Mutating a minibinder against a Mesorhizobium nucleotidyltransferase domain-containing protein

Target sequence: MTAHLEIEADHLASVRAVRVLRELVRHGGFLSAPSLASRSGLAGSSARAALEKLEASGIVAKVGSGRVHLYRARIEHPLASSLEGLFEAEEVRFASLCEAIRSAASDWSPGVTAVWIYGSVARGEDRPDSDLDIVVVAESGILEGMLAAMRDALVEPGELFGFSPSVVGLAREDIVRLSRLRDPWWQSVAADAIVLVGARPDEFAPEAHG

Starting binder sequence: SRTMRRYLRSIRDFFEEDVDDLDDEDFDNLWEDISKLMPPEDLRELEEIFEKFMGISREYRRRNGLN

The two are predicted to dock like this:
């Protein structure tokens, strides 16, 4: 009897299948294979192969009998609500992570002026062993103590949610310097930042003058 | 509704792709297939939107010597 359940679950054993299904379920409507490939970061042939397997299992339905083929998550499938719940739970995990970071930083207010997530997590490109990259902007006098305390506070959430926190502290003068130098790391932070506390990175740096 | 918003986004996303090589028959066939999935109460509004995008696509194809 487990063979029938394993056959359906086997379609979720592929990273390609999970990526395609996540995008389709989160979208909630219908999408073309090229759109799903782009959204999933897959080559077109890989996305089509994944869609064919998902369609064969009944989890995804094809829309269109002519030249145009679109795909949708089959809402009538017995697994549909569970799949929605699974991909929603990924967002709840991230929200809980963000709250743990905000809470740890709040112990040092008002000296903390910003907190940002950057790097692969902020871009949605993280892997299981990726660091959770965090910048804290604070008064220089509290940085050392605050960073030590925040790193300690994030040990348990890191274990619970499966991330390794990497916390960098900056004072405002550090940001001014990095911005003037057009530091590549700072440019990446500014481009990718998810703001947890305070303003965006570009609001802390004065306009560059040539 | 949530279902209406999902289908509106789907139609918009489809027409934002390169659909220049599709003709009116392709669009009509696609609409026929999509309409079977839509809630009856939403069909009129969704069809009006689909036809609007179809018209925009048709004018673009005409201006550029496509199908």
């Amino acid at each position: 009897m487990t063979a029938h359940l394993e056959i359906e679950a086997d379609h979720l054993a592929s990273v390609r299948a999970v990526r395609v299904l996540r995008e389709l379920v989160r979208h909630g409507g219908f999408l073309s294979a090229p759109s799903l490939a782009s959204r999933s970061g897959l080559a077109g042939s890989s996305a089509r192969a994944a869609l064919e397997k998902l369609e064969a299992s009944g989890i995804v339905a094809k829309v269109g009998s002519g030249r145009v083929h679109l795909y949708r998550a089959r809402i009538e499938h017995p697994l549909a609500s569970s799949l929605e719940g699974l991909f929603e739970a990924e967002e709840v995990r991230f929200a809980s992570l963000c709250e743990a970071i905000r809470s740890a930083a709040s112990d040092w207010s008002p000296g903390v002026t910003a907190v940002w997530i950057y790097g692969s997590v902020a871009r949605g490109e993280d892997r299981p062993d990726s660091d959770l990259d965090i910048v804290v902007v604070a008064e220089s006098g509290i940085l050392e103590g605050m960073l030590a305390a925040m790193r300690d506070a994030l040990v348990e959430p890191g274990e619970l949610f499966g991330f390794s926190p990497s916390v960098v502290g900056l004072a405002r003068e550090d940001i001014v310097r990095l911005s003037r130098l057009r530091d590549p790391w700072w440019q990446s932070v500014a481009a990718d930042a998810i703001v947890l506390v305070g303003a965006r990175p570009d609001e802390f740096a004065p306009e560059a003058h040539g | 509704s949530r279902t209406m918003r999902r289908y509106l986004r789907s139609i918009r996303d489809f027409f934002e792709e390169d659909v220049d090589d599709l003709d009116d028959e392709d669009f009509d066939n696609l609409w026929e297939d999509i309409s079977k999935l839509m809630p009856p109460e939403d069909l009129r509004e969704l069809e009006e939107i689909f036809e609007k995008f179809m018209g925009i696509s048709r004018e673009y194809r005409r201006r550029n010597g496509l199908n």

The target was a nucleotidyltransferase domain-containing protein from an unclassified Mesorhizobium, and the binder was a helical miniprotein of 67 residues. The site combined the target segment from His27 to Ser32, which includes Phe30, with the strand residues Val63, Leu70 and Arg72 and the intervening loop from Gly64 to Val68. All structures and binding outcomes described here were computed, and none was measured.

In the starting model, the binder's first helix ran past target His27, Phe30 and Ser32, while its second helix lay against the strands and their connecting loop. Binder Asp21 and Asp26 paired with target Arg67 in that loop. Each variant was made from, and compared with, the best design so far, called the template.

The first variant, D21E+L30K, ranked far worse than the starting design. Binder Asp21 had formed a salt bridge and a backbone hydrogen bond with target Arg67, and binder Leu30 had rested against target Val68 and Leu70. The variant could not be placed reliably on the target, so its contacts were unknown. Glutamate keeps the charge of aspartate, whereas lysine brings a charge to a nonpolar patch. L30K was therefore the more suspect mutation, although the two were not separated.

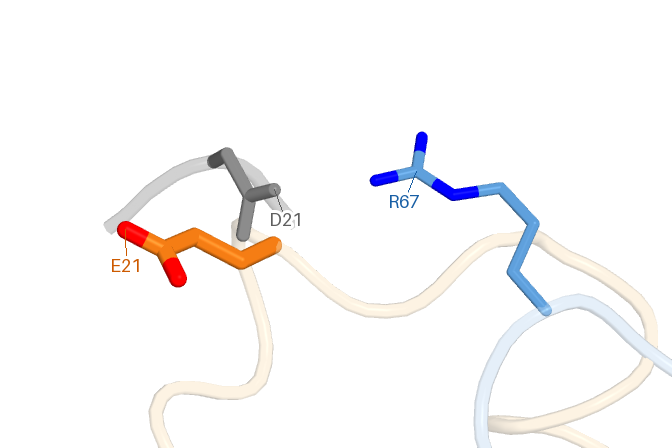
D21E beside target Arg67, with the variant laid onto the template's pose, the old side chain in gray, the new one in orange and the target residue in blue. Only one of the repeated predictions is pictured each time, with dashes for its possible hydrogen bonds; the text goes by what most predictions agree on, which may be fewer bonds.

F14V+D26E also ranked far worse. In the template, binder Phe14 touched target Val68, and binder Asp26 lay against target Arg67 in a salt bridge. No dependable complex emerged for the variant. Valine has less reach than phenylalanine and is less suited to a helix, while the extra methylene of glutamate moves the carboxylate. Either change could have spoiled the fit, even though each preserved the general character of the residue.

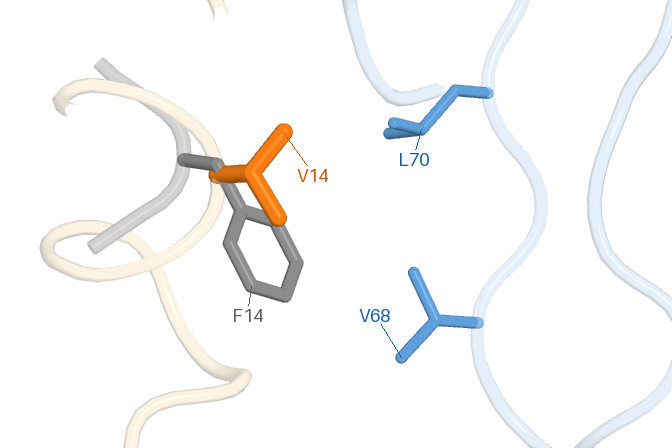
F14V shown with target Val68 and Leu70.

With S10L+D13Q+L30W, the design ranked far worse. Binder Ser10 had sat against target Phe30 and hydrogen-bonded to its backbone, which a leucine side chain cannot do. Binder Asp13 had made a hydrogen bond to target His27 and a salt bridge to target Arg39, and neutral glutamine cannot supply the latter. Tryptophan at binder position 30 would also need more room beside target Val68 and Leu70. The variant's binding mode was uncertain, leaving all of these as possible causes.

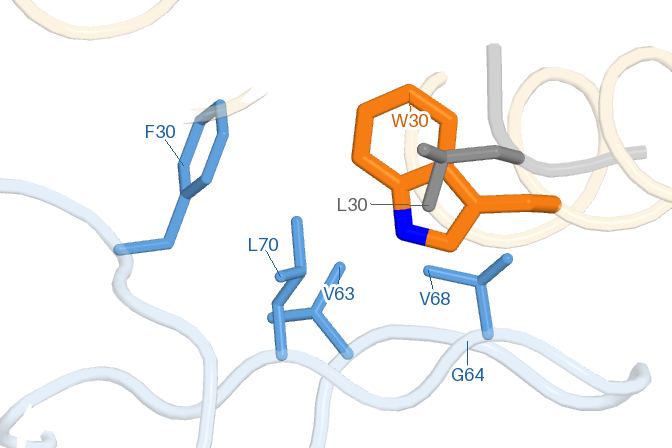
L30W superimposed on the template's pose, among target Phe30, Val63, Gly64, Val68 and Leu70.

R6S+D21H ranked better and became the template. Binder Ser6 kept the contact that arginine had made with target Gly28 but lost the salt bridge to target Glu84. Binder His21 likewise gave up the salt bridge to target Arg67 while keeping the backbone hydrogen bond, which does not require a particular side chain. Elsewhere, binder Met38 came into contact with target Phe30. The lost ion pairs were apparently dispensable, as solvent-exposed ones often are, and the added nonpolar contact may have helped. Neither mutation could be credited alone.

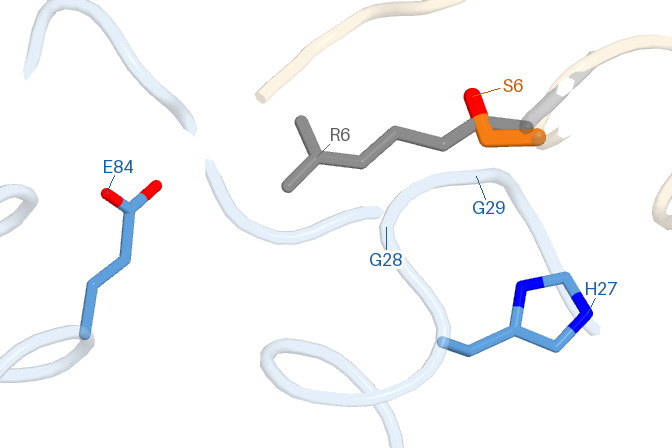
R6S shown with target His27, Gly28, Gly29 and Glu84.

On this template, R9Y+L22V+D26K ranked far worse. Binder Arg9 had leaned on target His27 and hydrogen-bonded to its backbone, and binder Leu22, in the loop between the first two helices, had touched target Val68. D26K replaced the acidic partner of target Arg67 with a positive residue. Charge repulsion was a plausible cause, but with no trustworthy model of the complex, it could not be distinguished from the effects of the other mutations.

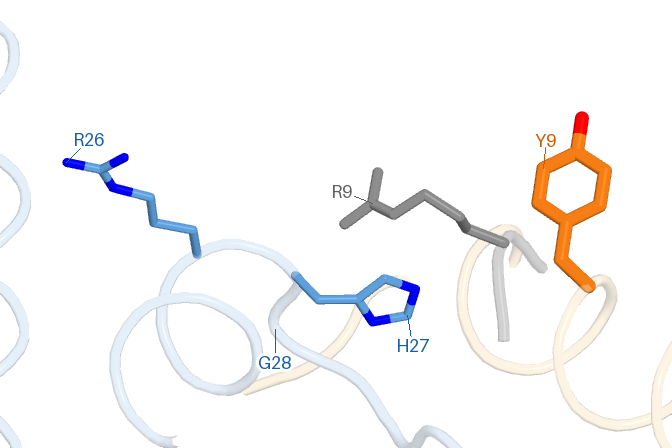
R9Y laid onto the template's pose, beside target Arg26, His27 and Gly28.

The pair E17D+L30F ranked far worse. Binder Glu17 had hydrogen-bonded to target Ser32, whereas the shorter Asp17 bonded to target Ser35 and formed a salt bridge with target Arg39. Phenylalanine at binder position 30 kept the contact with target Leu70 but not with Val68. Binder Phe14 and Leu37 gained contacts with target Leu70 and Phe30, respectively, while binder Leu22 left target Val68, binder Met38 left target Phe30, and binder Asp33 lost a hydrogen bond to target Ser65. A looser hold on the target loop may have outweighed the new interactions.

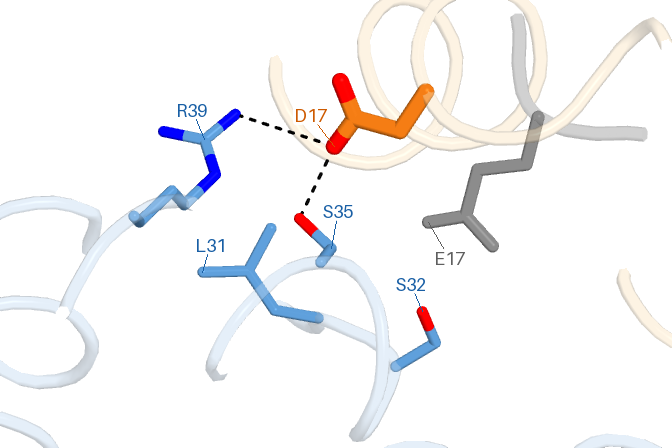
E17D shown with target Leu31, Ser32, Ser35 and Arg39.

R2K+Y7L+I34Q gave a design that ranked far worse. Binder Arg2 had made no persistent contact with the target, but binder Tyr7 and Ile34 had converged on target Phe30 from separate helices. The prediction did not settle on a convincing complex. Replacing an aromatic residue with a smaller one and a nonpolar residue with an amide probably eroded the surface that received the target's phenyl ring.

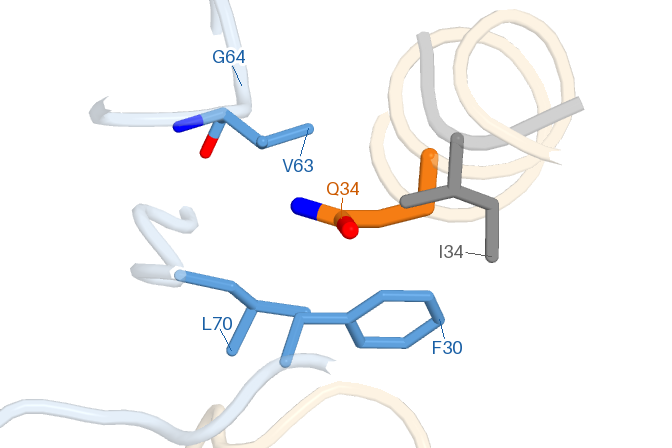
I34Q overlaid on the template's pose, with target Phe30, Val63, Gly64 and Leu70.

The next variant, S10L+E17Y+L37K, ranked far worse as well. It removed the hydroxyl of binder Ser10 beside the backbone of target Phe30, and put a large ring where binder Glu17 had hydrogen-bonded to target Ser32. Binder Leu37 had lain against target Val63 and Arg72, so a lysine there would face a nonpolar residue and a like charge. No reliable arrangement was found. S10L had now appeared in two such variants, although never alone.

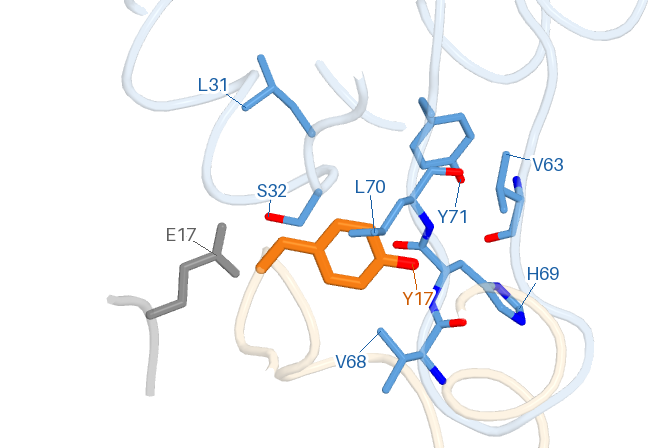
E17Y laid onto the template's pose, with target Leu31, Ser32, Val68 and Leu70 among the residues drawn.

When R2Y+Y7M+F14I was introduced, the design ranked far worse. Binder Tyr2, at a previously unengaged position, reached target Phe30 and Arg72 and hydrogen-bonded to the latter. Binder Met7 still touched target Phe30, and binder Ile14 met target Leu70 instead of Val68. Binder Glu17 moved from target Ser32 to Ser35 and Arg39, leaving binder Asp18 to bond with Ser32. Meanwhile, binder Ser6 lost target Gly28, and binder Leu30 lost target Val68. These exchanges suggested a shift of the first helix but did not clearly explain so large a decline.

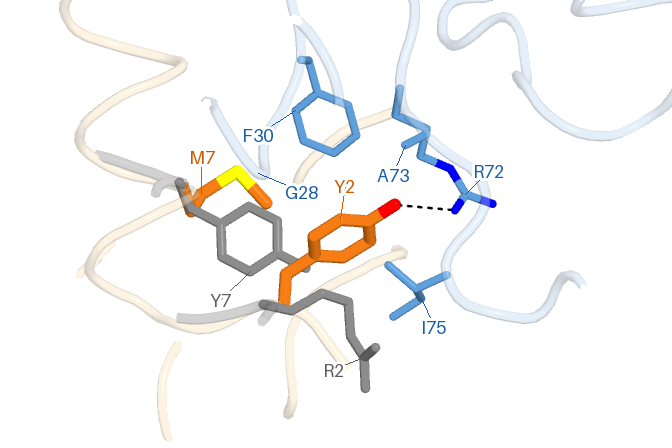
R2Y and Y7M shown with target Gly28, Phe30, Arg72, Ala73 and Ile75.

D13E+L30V+M38E ranked far worse than the template. It lengthened binder Asp13, the partner of target His27 and Arg39, and shortened binder Leu30, which had reached target Val68 and Leu70. It also placed a carboxylate where binder Met38 had touched target Phe30. The variant's position on the target was unresolved, but a loss of nonpolar packing was a reasonable inference.

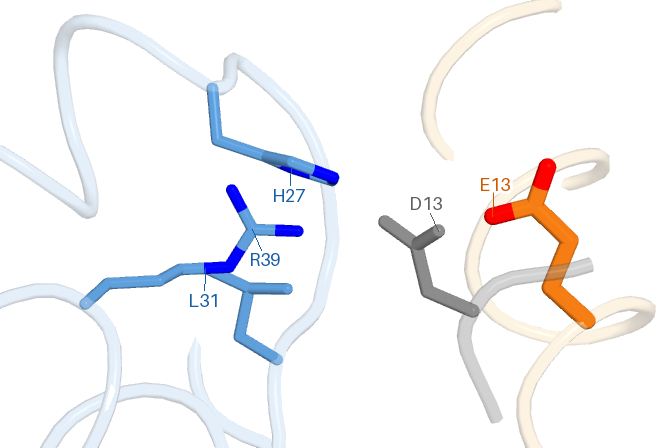
D13E shown with target His27, Leu31 and Arg39.

For S10N+M38W, the ranking was again far worse. Binder Ser10 and Met38 had both contacted target Phe30, and the model was too uncertain to show what their replacements did. Asparagine can form hydrogen bonds but needs more space than serine, so it may have fitted poorly against the target backbone. The bulk of tryptophan offered another explanation.

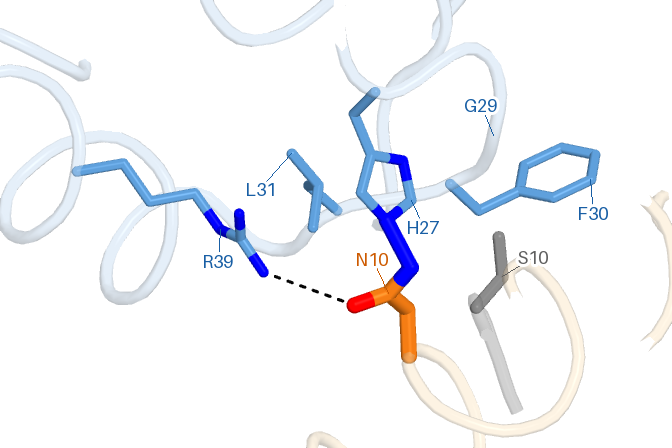
S10N shown with target His27, Gly29, Phe30, Leu31 and Arg39.

S6R+H21D+P39G ranked better and was carried forward as the template. The first two mutations restored the starting residues. Binder Arg6 still touched target Gly28, and binder Asp21 kept the backbone hydrogen bond to target Arg67, but neither recovered its original salt bridge. Binder Tyr7 gained contacts with target Gly29 and Arg72, including a hydrogen bond to the arginine. Binder Arg9 and Asp13 lost their hydrogen bonds to target His27, and Asp13 also lost its salt bridge to target Arg39.

Neither proline nor glycine at binder position 39 made lasting contact with the target. Glycine allows backbone angles that proline forbids, so the mutation may have let this loop relax and the helices settle differently around target Phe30.

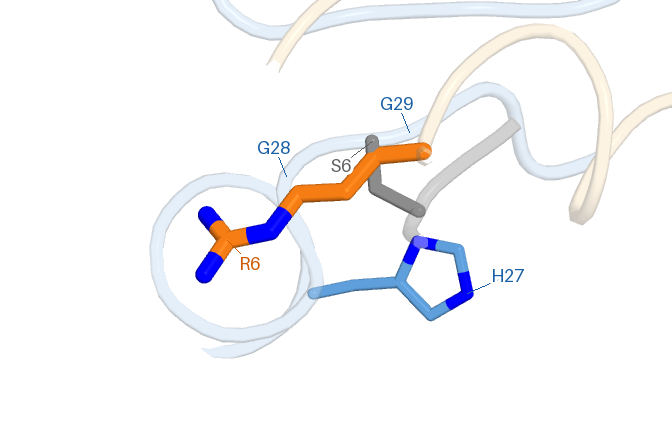
S6R shown with target His27, Gly28 and Gly29.

Made from the new template, I34Y+L37Y ranked far worse. Binder Ile34 had touched target Phe30 and Val63, whereas Tyr34 touched only Phe30. Binder Tyr37 kept the leucine's contacts with target Phe30 and Arg72 and added Val63. Binder Leu30 moved from target Val63 to Val68, which binder Leu22 no longer reached. The larger rings seemed to have redistributed the packing in a region better served by aliphatic side chains.

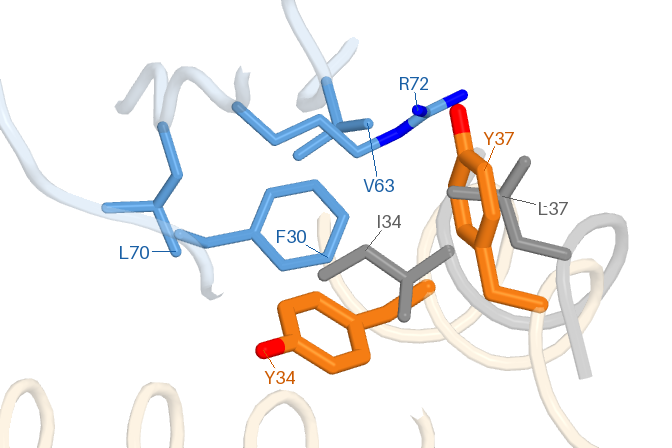
I34Y and L37Y shown with target Phe30, Val63, Leu70 and Arg72.

D33Y+I34F+L37Y likewise ranked far worse. Binder Tyr33 lay against target Val63 and Gly64 but lacked the hydrogen bond that aspartate had made to the Gly64 backbone. Binder Phe34 reached target Leu70 in addition to Phe30 and Val63, while binder Tyr37 had no stable contact. Binder Leu30 lost target Val63 and Leu70, and binder Phe14 lost target Ser32. Added bulk along the second helix may have held neighboring residues away from the strands.

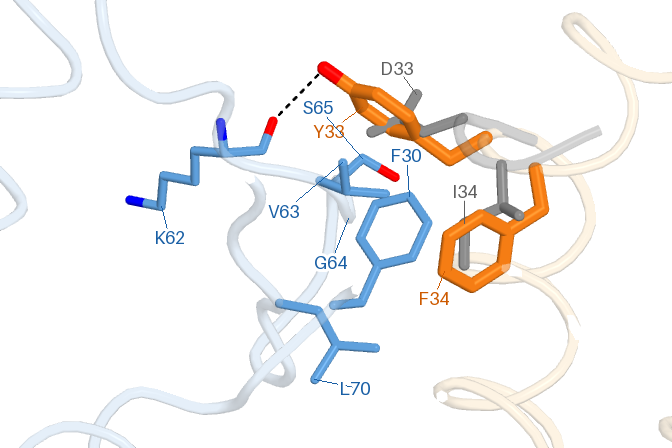
D33Y and I34F shown with target Phe30, Lys62, Val63, Gly64, Ser65 and Leu70.

The combination S10E+I34M ranked far worse. Binder Ser10 had fitted against target Gly29 and Phe30 and bonded to the Phe30 backbone, while binder Ile34 had bridged target Phe30 and Val63. No credible placement was obtained. Leucine, asparagine and glutamate differ in polarity but are all larger than serine, so crowding would fit every result at binder position 10. Each had come with other mutations, however, here a flexible methionine in place of a branched isoleucine.

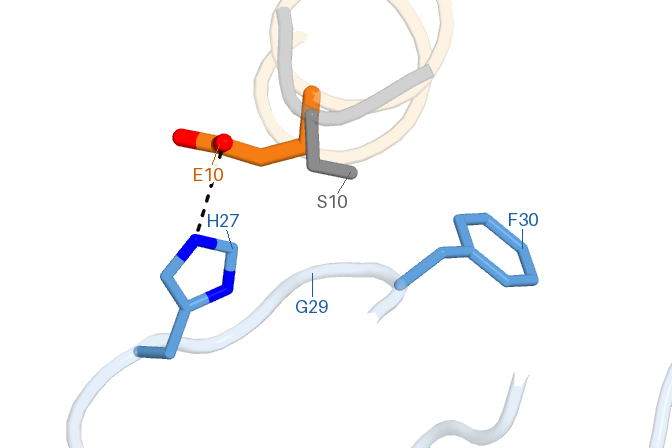
S10E shown with target His27, Gly29 and Phe30.

Y7A+I11Y+L22Y produced a far worse ranking. Alanine removed the ring and hydroxyl with which binder Tyr7 had engaged target Gly29, Phe30 and Arg72. Larger tyrosines replaced binder Ile11, beside target Phe30, and binder Leu22, beside target Val68. The complex could not be modelled with confidence, but a gap at one position and crowding at the others were plausible causes.

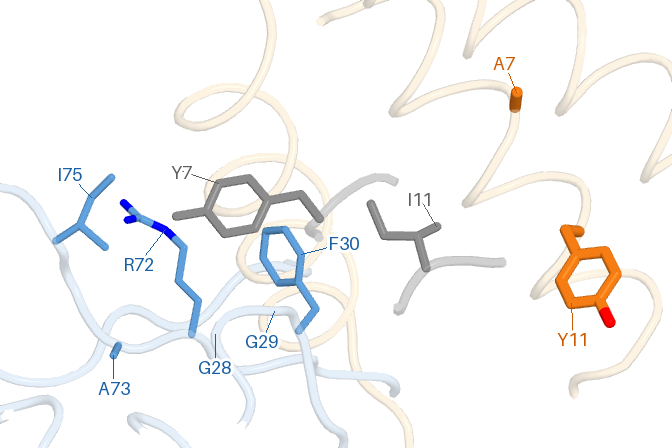
Y7A and I11Y laid onto the template's pose, with target Gly28, Gly29, Phe30, Arg72, Ala73 and Ile75.

The best design overall was the S6R+H21D+P39G variant: SRTMRRYLRSIRDFFEEDVDDLDDEDFDNLWEDISKLMGPEDLRELEEIFEKFMGISREYRRRNGLN

It ranked far better than the starting design, and its interface was predicted with confidence. Because binder positions 6 and 21 had reverted, P39G was its only difference from the start. The net predicted gain therefore belonged to a loop residue with no stable target contact of its own.

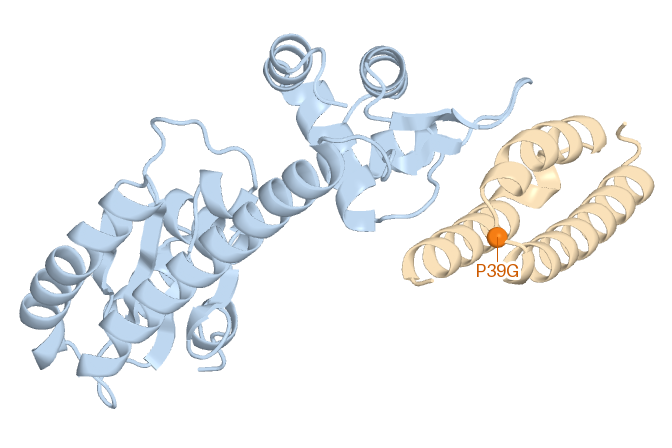
The whole final complex, with the target in pale blue, the binder in pale orange and the position that differs from the start marked by orange spheres.

Taken together, the predictions favored a binder that surrounded target Phe30 with an aromatic Tyr7, which also bonded to target Arg72, and with aliphatic Ile11, Ile34 and Leu37. At binder position 10 they favored a small serine able to bond to the target backbone. Nonpolar binder residues Phe14, Leu22 and Leu30 covered the patch formed by target Val63, Val68 and Leu70. Along the target loop, binder Asp26 paired with Arg67, while binder Asp21, Asn29 and Asp33 hydrogen-bonded to target Arg67, Ser65 and Gly64, respectively. Glycine was preferred to proline at binder position 39.

The predictions disfavored variants that enlarged binder position 10, put charges into the nonpolar contacts, placed a positive residue opposite target Arg67 or added aromatic bulk along the second helix. Since those mutations came in groups, the individual preferences remained inferences. The salt bridges at binder positions 6, 13 and 21 appeared expendable, whereas close packing around target Phe30 and the neighboring strands was common to every template.